Reading the interface of a minibinder against a RiboL-PSP-HEPN domain protein

Our starting design is a 65-residue minibinder that lays its first and third helices against a mostly helical patch of the target, a RiboL-PSP-HEPN domain-containing protein from Pseudomonadota. Nothing here has been assayed: the structures and all effects on binding are a model's predictions.

Target: MATRKLRPIKKKKPYTDASDEEKVARNWTKTLGLFERGEYSASTLRAAITLELMVNFAIREELVVEKGLPLEFVDKLLKDANGITRKYQGIFLPIMLEYEEHDELKTLWNSHIKKVNERRNRIAHGGEFDNKKAVKELLQMAHHVLERIVVIFGSTQTFRAPG

Starting design: MSEEEEIFNFEVGKILKRVVKAWENKDVKGLREIFSSSEDPEVPERFKGLADDLIEALKESEKKR

This is the structural model for those sequences.
């Protein structure tokens, strides 16, 4: 399994256990809506949440679906790895080492994800006020990450581009 | 804060790769060895408990065979 392009068609989870893909889609739609309404700081925070949820999706697809680890173990692992830095660098990159896509995913951390996360942290600590141009660039970075992970994991989900 | 997270990420990443490999090979002894070394006080106690869950799940899987 040198690539992650295809996976089985997923059935929708029960109403009490929304799928990771559904959570990502809802949060990305909210992110774009906040941006369109001029709520730039809120949009940035929501984009960062969306990326973390997408990383949760990718980790579960690899560890639970592909590798067959118990769901309860993976859920505890994700709970212990609080925040996107721990999840991406501490879990995701290591488990993807066997795949051709690892180097691209490592580059995505430095070129895109880290920048979104750093901006979220500045806003969360009461620091940075954001403007339309800066936030649109961050949303374009987040959007690119979503599209790359979708392709790598063979999801059929699509994400509207910001603006 | 980021330095402590870097240490956490390196240690977890090493352990996790070994855990996945041992799980794929149904290697109960390997799983025990990864987590039976309690000499490192920097390894979070929660991670050690996760290993016990894996070992138990693997034992249950082999009993059904």
């Amino acid at each position: 399994m040198a690539t992650r392009k295809l996976r089985p068609i997923k059935k929708k989870k029960p109403y009490t256990d929304a799928s990771d893909e559904e959570k990502v889609a809802r949060n990305w739609t909210k992110t774009l809506g906040l941006f369109e309404r001029g709520e730039y700081s809120a949009s940035t925070l929501r984009a960062a949440i969306t990326l973390e949820l997408m990383v949760n999706f990718a980790i579960r697809e690899e560890l639970v679906v592909e590798k067959g680890l118990p769901l309860e173990f993976v859920d505890k692992l994700l709970k212990d790895a609080n925040g996107i830095t721990r999840k991406y660098q501490g879990i995701f990159l290591p488990i993807m080492l066997e795949y051709e896509e690892h180097d691209e995913l490592k580059t995505l951390w430095n070129s895109h994800i880290k920048k979104v996360n750093e901006r979220r942290n500045r806003i969360a600590h009461g620091g940075e006020f954001d403007n339309k141009k800066a936030v649109k660039e961050l949303l374009q970075m987040a959007h690119h990450v979503l599209e790359r992970i979708v392709v790598i994991f063979g999801s059929t989900q699509t994400f509207r581009a910001p603006g | 804060m980021s330095e402590e997270e870097e240490i956490f990420n390196f240690e977890v990443g090493k352990i996790l790769k070994r855990v996945v490999k041992a799980w794929e090979n149904k290697d109960v002894k390997g799983l025990r060895e990864i987590f039976s070394s309690s000499e490192d006080p920097e390894v979070p106690e929660r991670f050690k408990g996760l290993a016990d869950d894996l070992i138990e799940a693997l034992k249950e899987s082999e009993k059904k065979r």

Along the binder's first helix, F8 meets target R86, N9 meets Q89 and G90, and L16 nestles among L77, I91 and I95. Further along, K17 lies against target P94, V20 and E24 flank K67, and W23 covers the G68–L69–P70 loop. From the third helix, L50, L54 and A57 line the target's P70, F73 and K76, while R46 and D53 form salt bridges to target D80 and K76. Each design substitutes binder residues in the best so far, called the parent.

1. Q: Does F8W/L16K/V20D/L54T make the binder bind the target better? A: No, predicted binding is far worse, with no reliable pose, and the parent stays. Position 8 gains bulk beside target R86, position 54 offers less hydrocarbon to P70 and F73, and positions 16 and 20 become charged. Burying lysine among target L77, I91 and I95 is probably costly, but the blame cannot be divided.

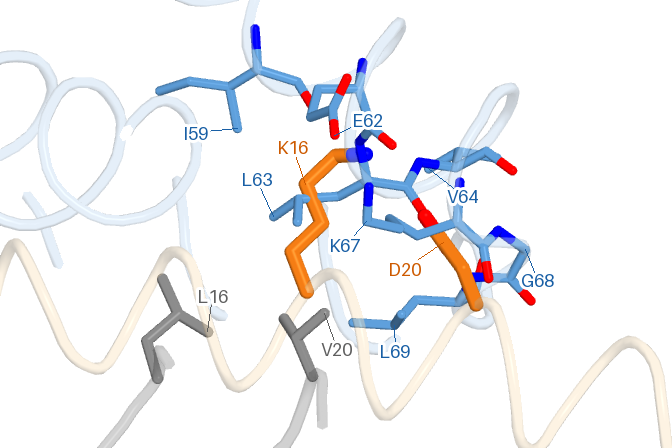
L16K and V20D laid onto the parent's pose near target L63, K67 and L69, with old side chains gray, new ones orange and target residues blue. Each close-up shows one of several predicted models, with close polar atoms joined by dashes; the discussion ignores those that don't recur across predictions.

2. Q: Might you tell me whether D53E weakens binding? A: Not weaker, just about equivalent in the prediction, so we keep the parent. The longer glutamate retains the salt bridge to target K76 and leans against it, but also approaches the like charge of E72. These effects may cancel. Elsewhere, binder E5 comes to rest against target T85.

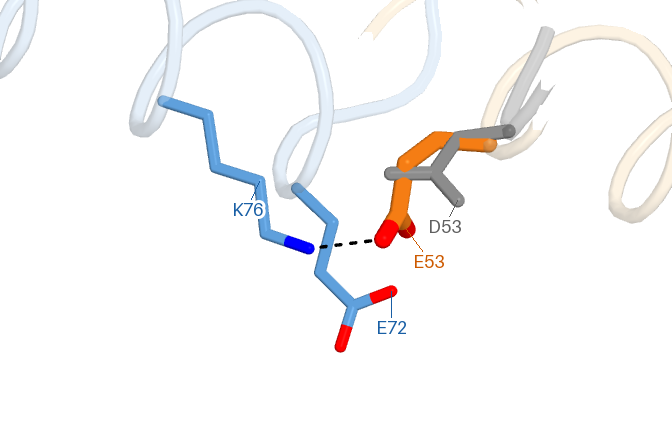
D53E with target E72 and K76.

3. Q: What is the expected outcome of E5Q/V19T/V20D/L54D? A: Likely severely impaired relative to the parent, which stands. No convincing complex emerges. Binder E5 and V19 only graze the target, whereas V20 contacts K67 and L54 covers P70 and F73. Putting aspartates at those two nonpolar contacts is the likelier problem, since a carboxylate gives up its water reluctantly.

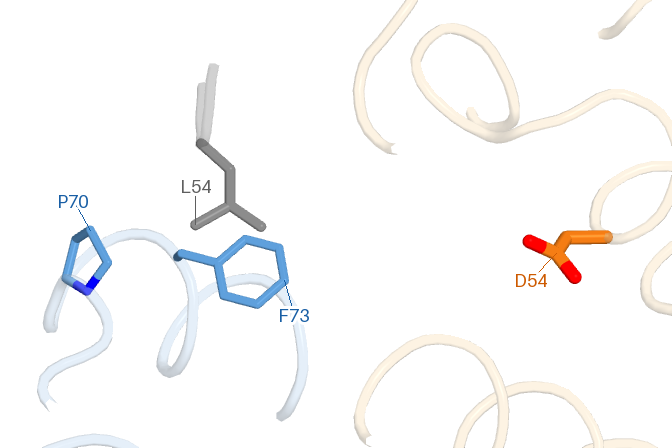
L54D laid onto the parent's pose beside target P70 and F73.

4. Q: Tighter or looser after M1Q/N9D/G30Q/R46F? A: Tighter, by prediction, and this becomes the parent. Binder D9 trades the contact with target Q89 for a salt bridge to R86, keeping G90. Binder F46 gives up arginine's bridge to target D80 and sets its ring against L77 and D80, plausibly extending the hydrophobic interface. Q1 brushes target T85 and Q89, and position 30, on the second helix, still makes no lasting contact. We cannot credit any one substitution.

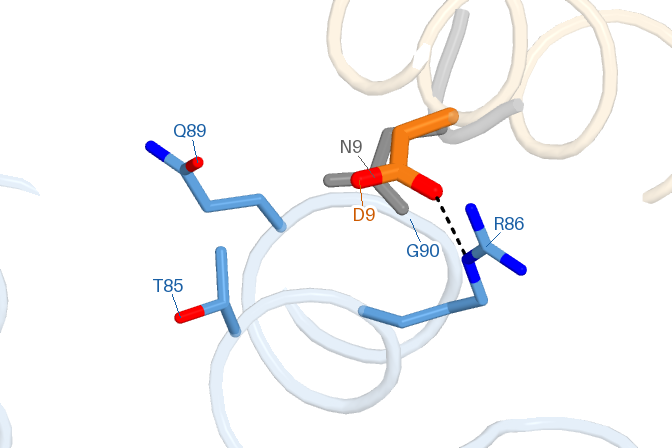
N9D with target T85, R86, Q89 and G90.

5. Q: Does W23L improve binding? A: No, modelled binding falls drastically, leaving no trustworthy pose, and we discard it. The tryptophan spreads over target G68, L69 and P70 and hydrogen-bonds to the backbone of K67 and G68. Leucine has neither the broad ring nor a side-chain donor, which probably explains the loss.

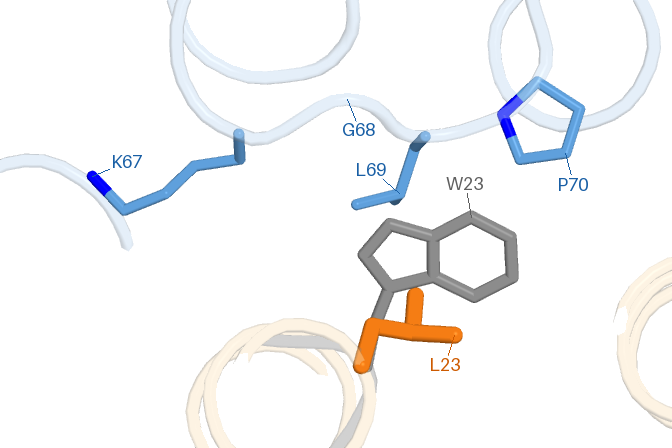
W23L with target K67, G68, L69 and P70.

6. Q: I wonder, does L16F make this a weaker binder? A: Yes, it is predicted to be weaker, so leucine stays. Phenylalanine keeps target L77 and I95 but exchanges I91 for L63. The pose shifts, and binder D9 loses its hold on target R86 and G90. The ring seems to fit poorly where leucine sits comfortably.

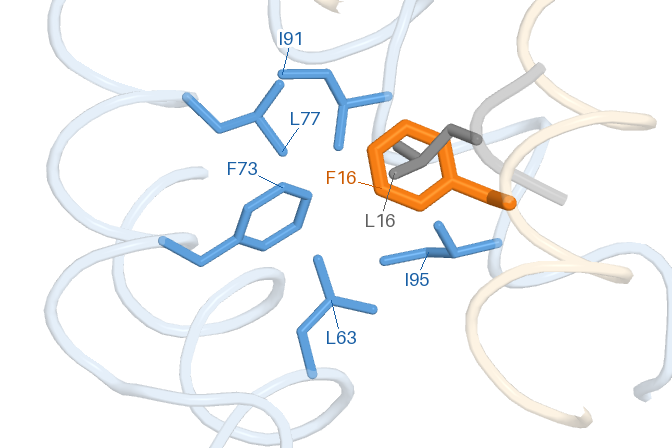
L16F among target L63, F73, L77, I91 and I95.

7. Q: What should we expect from K17R? A: Likely improved binding, and we have a new parent. Arginine lies against target P94 and L97, just as lysine does in the outgoing parent, while binder D9 loses some close contact with R86. Arginine's flat guanidinium group might cover that surface better, but the contacts do not explain the gain.

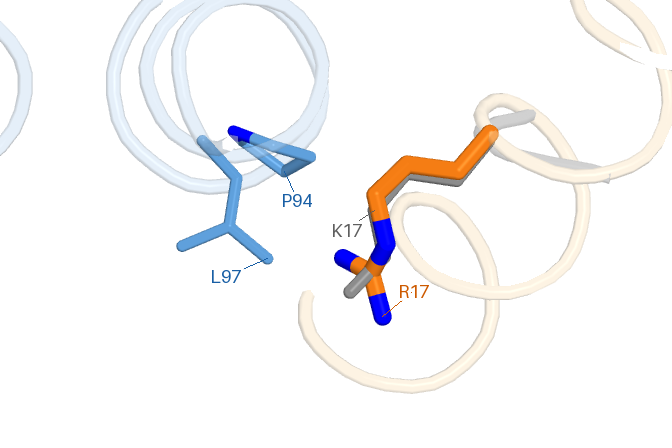
K17R with target P94 and L97.

8. Q: Is binding tighter or looser after D53N? A: Neither, really, as computed, and the parent remains. Neutral asparagine loses the salt bridge to target K76 and finds no steady replacement. That bridge apparently contributes little, perhaps because water competes for both charges.

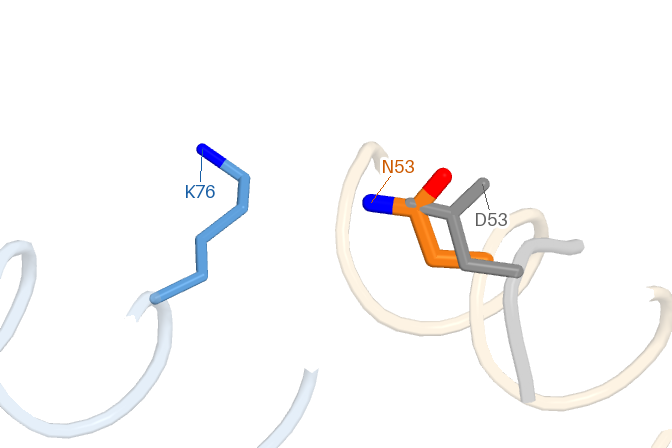
D53N with target K76.

9. Q: Does L50F/D53N/L54Q/A57G bind better? A: No, it is predicted to bind worse and is dropped. Binder F50 keeps target F73 and K76 and adds E72, but Q54 loses F73, retaining only P70, and G57 lets go of P70. The bridges from binder 53 to target K76 and from D9 to R86 also vanish. Since D53N alone is tolerated, suspicion falls on the rest, including the thinner nonpolar cover and glycine's tendency to loosen helices.

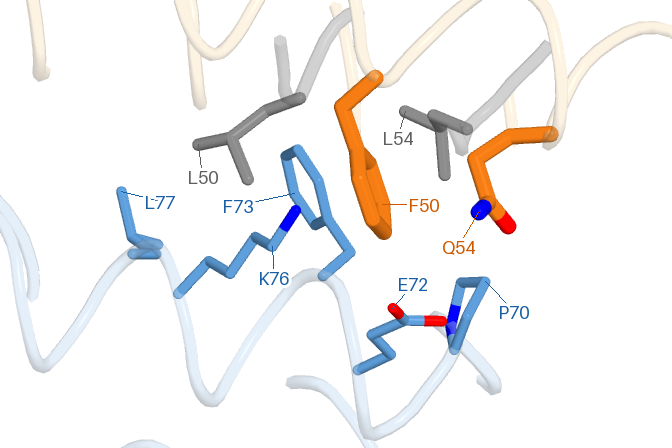
L50F and L54Q with target P70, E72, F73, K76 and L77.

10. Q: Could you say whether D9Y/L16N/F46M/L54Q weakens the binder? A: Yes, greatly, in the prediction: no dependable pose is found, and the parent holds. Tyrosine replaces the charge facing target R86, and methionine replaces the ring beside L77. Polar amides take over from the leucines facing the target's L77/I91/I95 cluster and P70/F73 patch. Weakening both hydrophobic anchors is a plausible cause, though neither substitution is isolated.

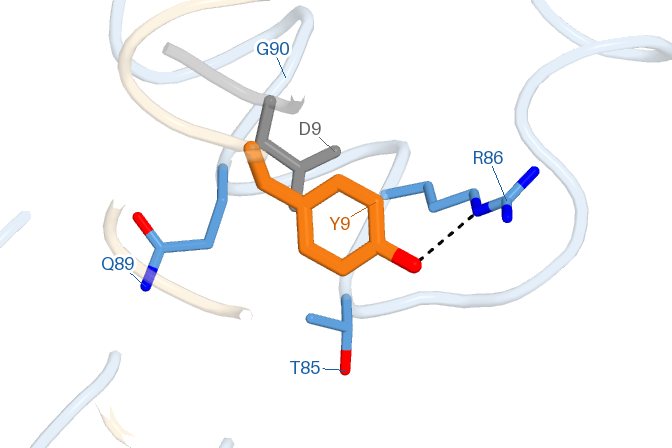
D9Y with target T85, R86, Q89 and G90.

11. Q: What binding do we expect with D9N? A: Likely comparable to the parent, so D9 stays. Restoring asparagine sacrifices the salt bridge to target R86, keeps G90 and recovers Q89. Either small polar residue seems to serve, which cautions against crediting that bridge for the gain in design 4.

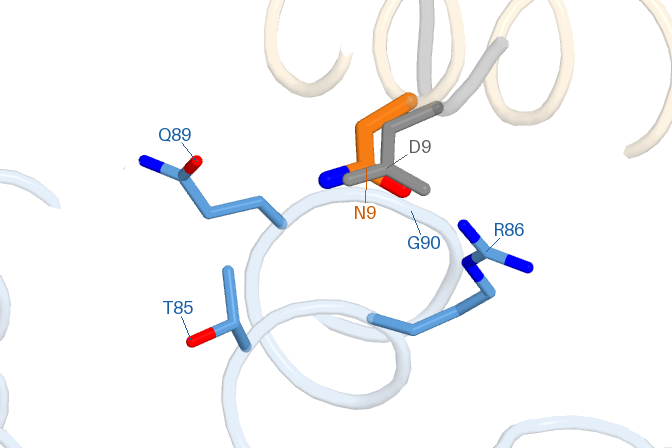
D9N with target T85, R86, Q89 and G90.

12. Q: Tighter or looser with E5A? A: Neither, the model says, and we leave it behind. Glutamate and alanine both merely skim target R86, so this position at the rim appears to have little to lose.

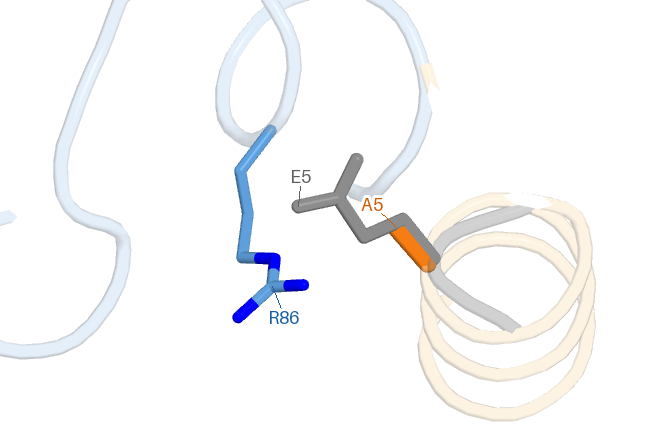
E5A with target R86.

13. Q: Does F8V/L16V/R17V/F46W strengthen binding? A: No, computed binding is worse, and the parent is unchanged. Binder V8 no longer reaches target R86, V16 loses I91 and I95 while picking up L63, and V17 swaps L97 for I95 beside P94. W46 keeps target L77 and D80. Binder D9 and F47 gain contacts with target R86 and L77 respectively, and G13 forms a backbone hydrogen bond to G90. These additions apparently cannot offset the valines, which are short and poor helix formers.

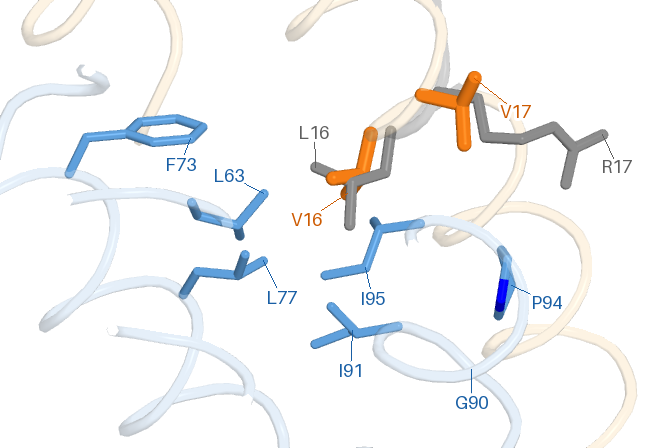
L16V and R17V with target L63, L77, I91, P94 and I95.

14. Q: Would you say V19I makes a weaker binder? A: Not weaker, just about equal as modelled, so valine remains. Even with an extra carbon, the side chain only grazes target F73 and seems to add no useful contact.

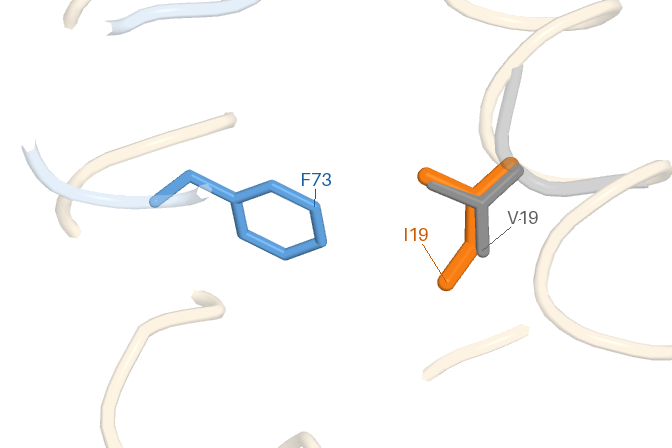
V19I with target F73.

15. Q: What is the expected result of V12L? A: Likely improved, and it becomes the parent. Valine scarcely reaches target G90, whereas leucine settles against it. Binder G13 also gains a backbone hydrogen bond to G90, and F46 reaches target A81. Glycine leaves room for a neighbour's side chain, and filling it may seat the helix more snugly.

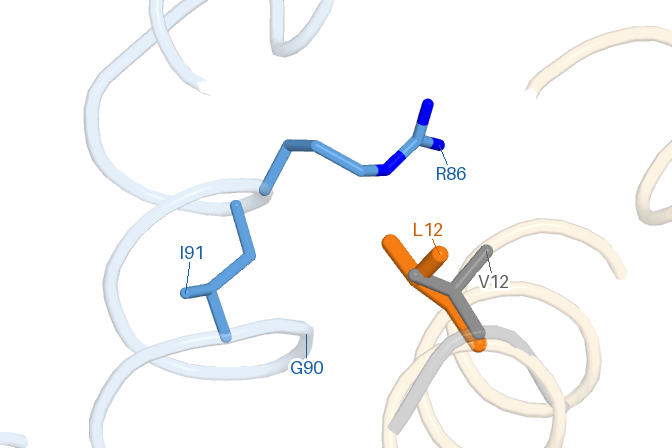
V12L with target R86, G90 and I91.

16. Q: Tighter or looser after W23M? A: Looser, by prediction, so tryptophan stays. Methionine still touches target L69 and P70 but loses G68, backbone hydrogen bond included. Its flexibility may explain why it keeps a pose where leucine does not, yet neither reproduces tryptophan's grip.

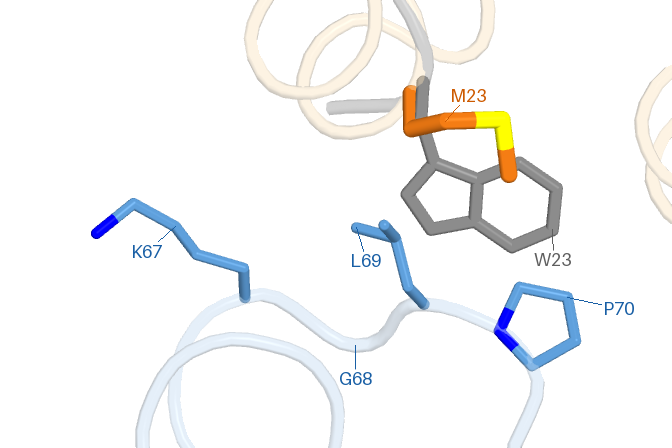
W23M with target K67, G68, L69 and P70.

17. Q: Does A57K make binding better? A: No, predicted binding stays about the same, and the parent is retained. Lysine touches target P70 as alanine does and forms no salt bridge to E72, while binder F46 slips away from A81. The added length and charge seem to buy nothing.

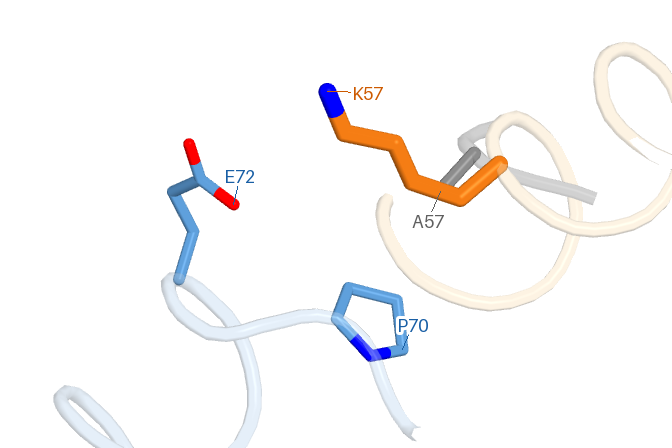
A57K with target P70 and E72.

The best design overall is design 15, carrying M1Q/N9D/V12L/K17R/G30Q/R46F. It is predicted to bind far better than the start, with a confidently modelled interface.

Final design: QSEEEEIFDFELGKILRRVVKAWENKDVKQLREIFSSSEDPEVPEFFKGLADDLIEALKESEKKR

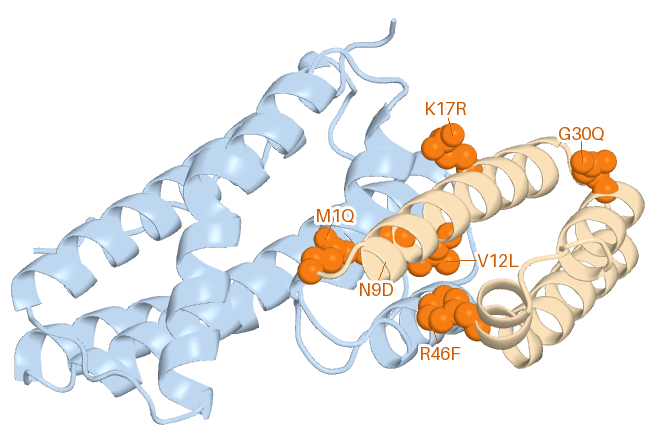
The final complex, with the target pale blue, the binder pale orange and side chains that differ from the start as orange spheres.

What does this target want? The predictions favor a largely nonpolar face with carefully sized side chains. The clearest preferences are tryptophan at binder position 23, covering the target's G68–P70 loop and bonding to its backbone; leucine at 16, among target L77, I91 and I95; leucine at 12, against G90; and arginine at 17, over P94 and L97. Binder F8 by target R86, V20 by K67, F46 by L77, and L50 and L54 by F73 appear to complete the face, though they are only changed in combination.

The rim looks more forgiving: binder positions 5, 19 and 57 tolerate the single substitutions tried, and the salt bridges from 9 and 53 are individually dispensable. The predictions argue against replacing W23 with an aliphatic side chain or enlarging L16 to phenylalanine and, less directly, against polar or charged residues at 16, 20 and 54.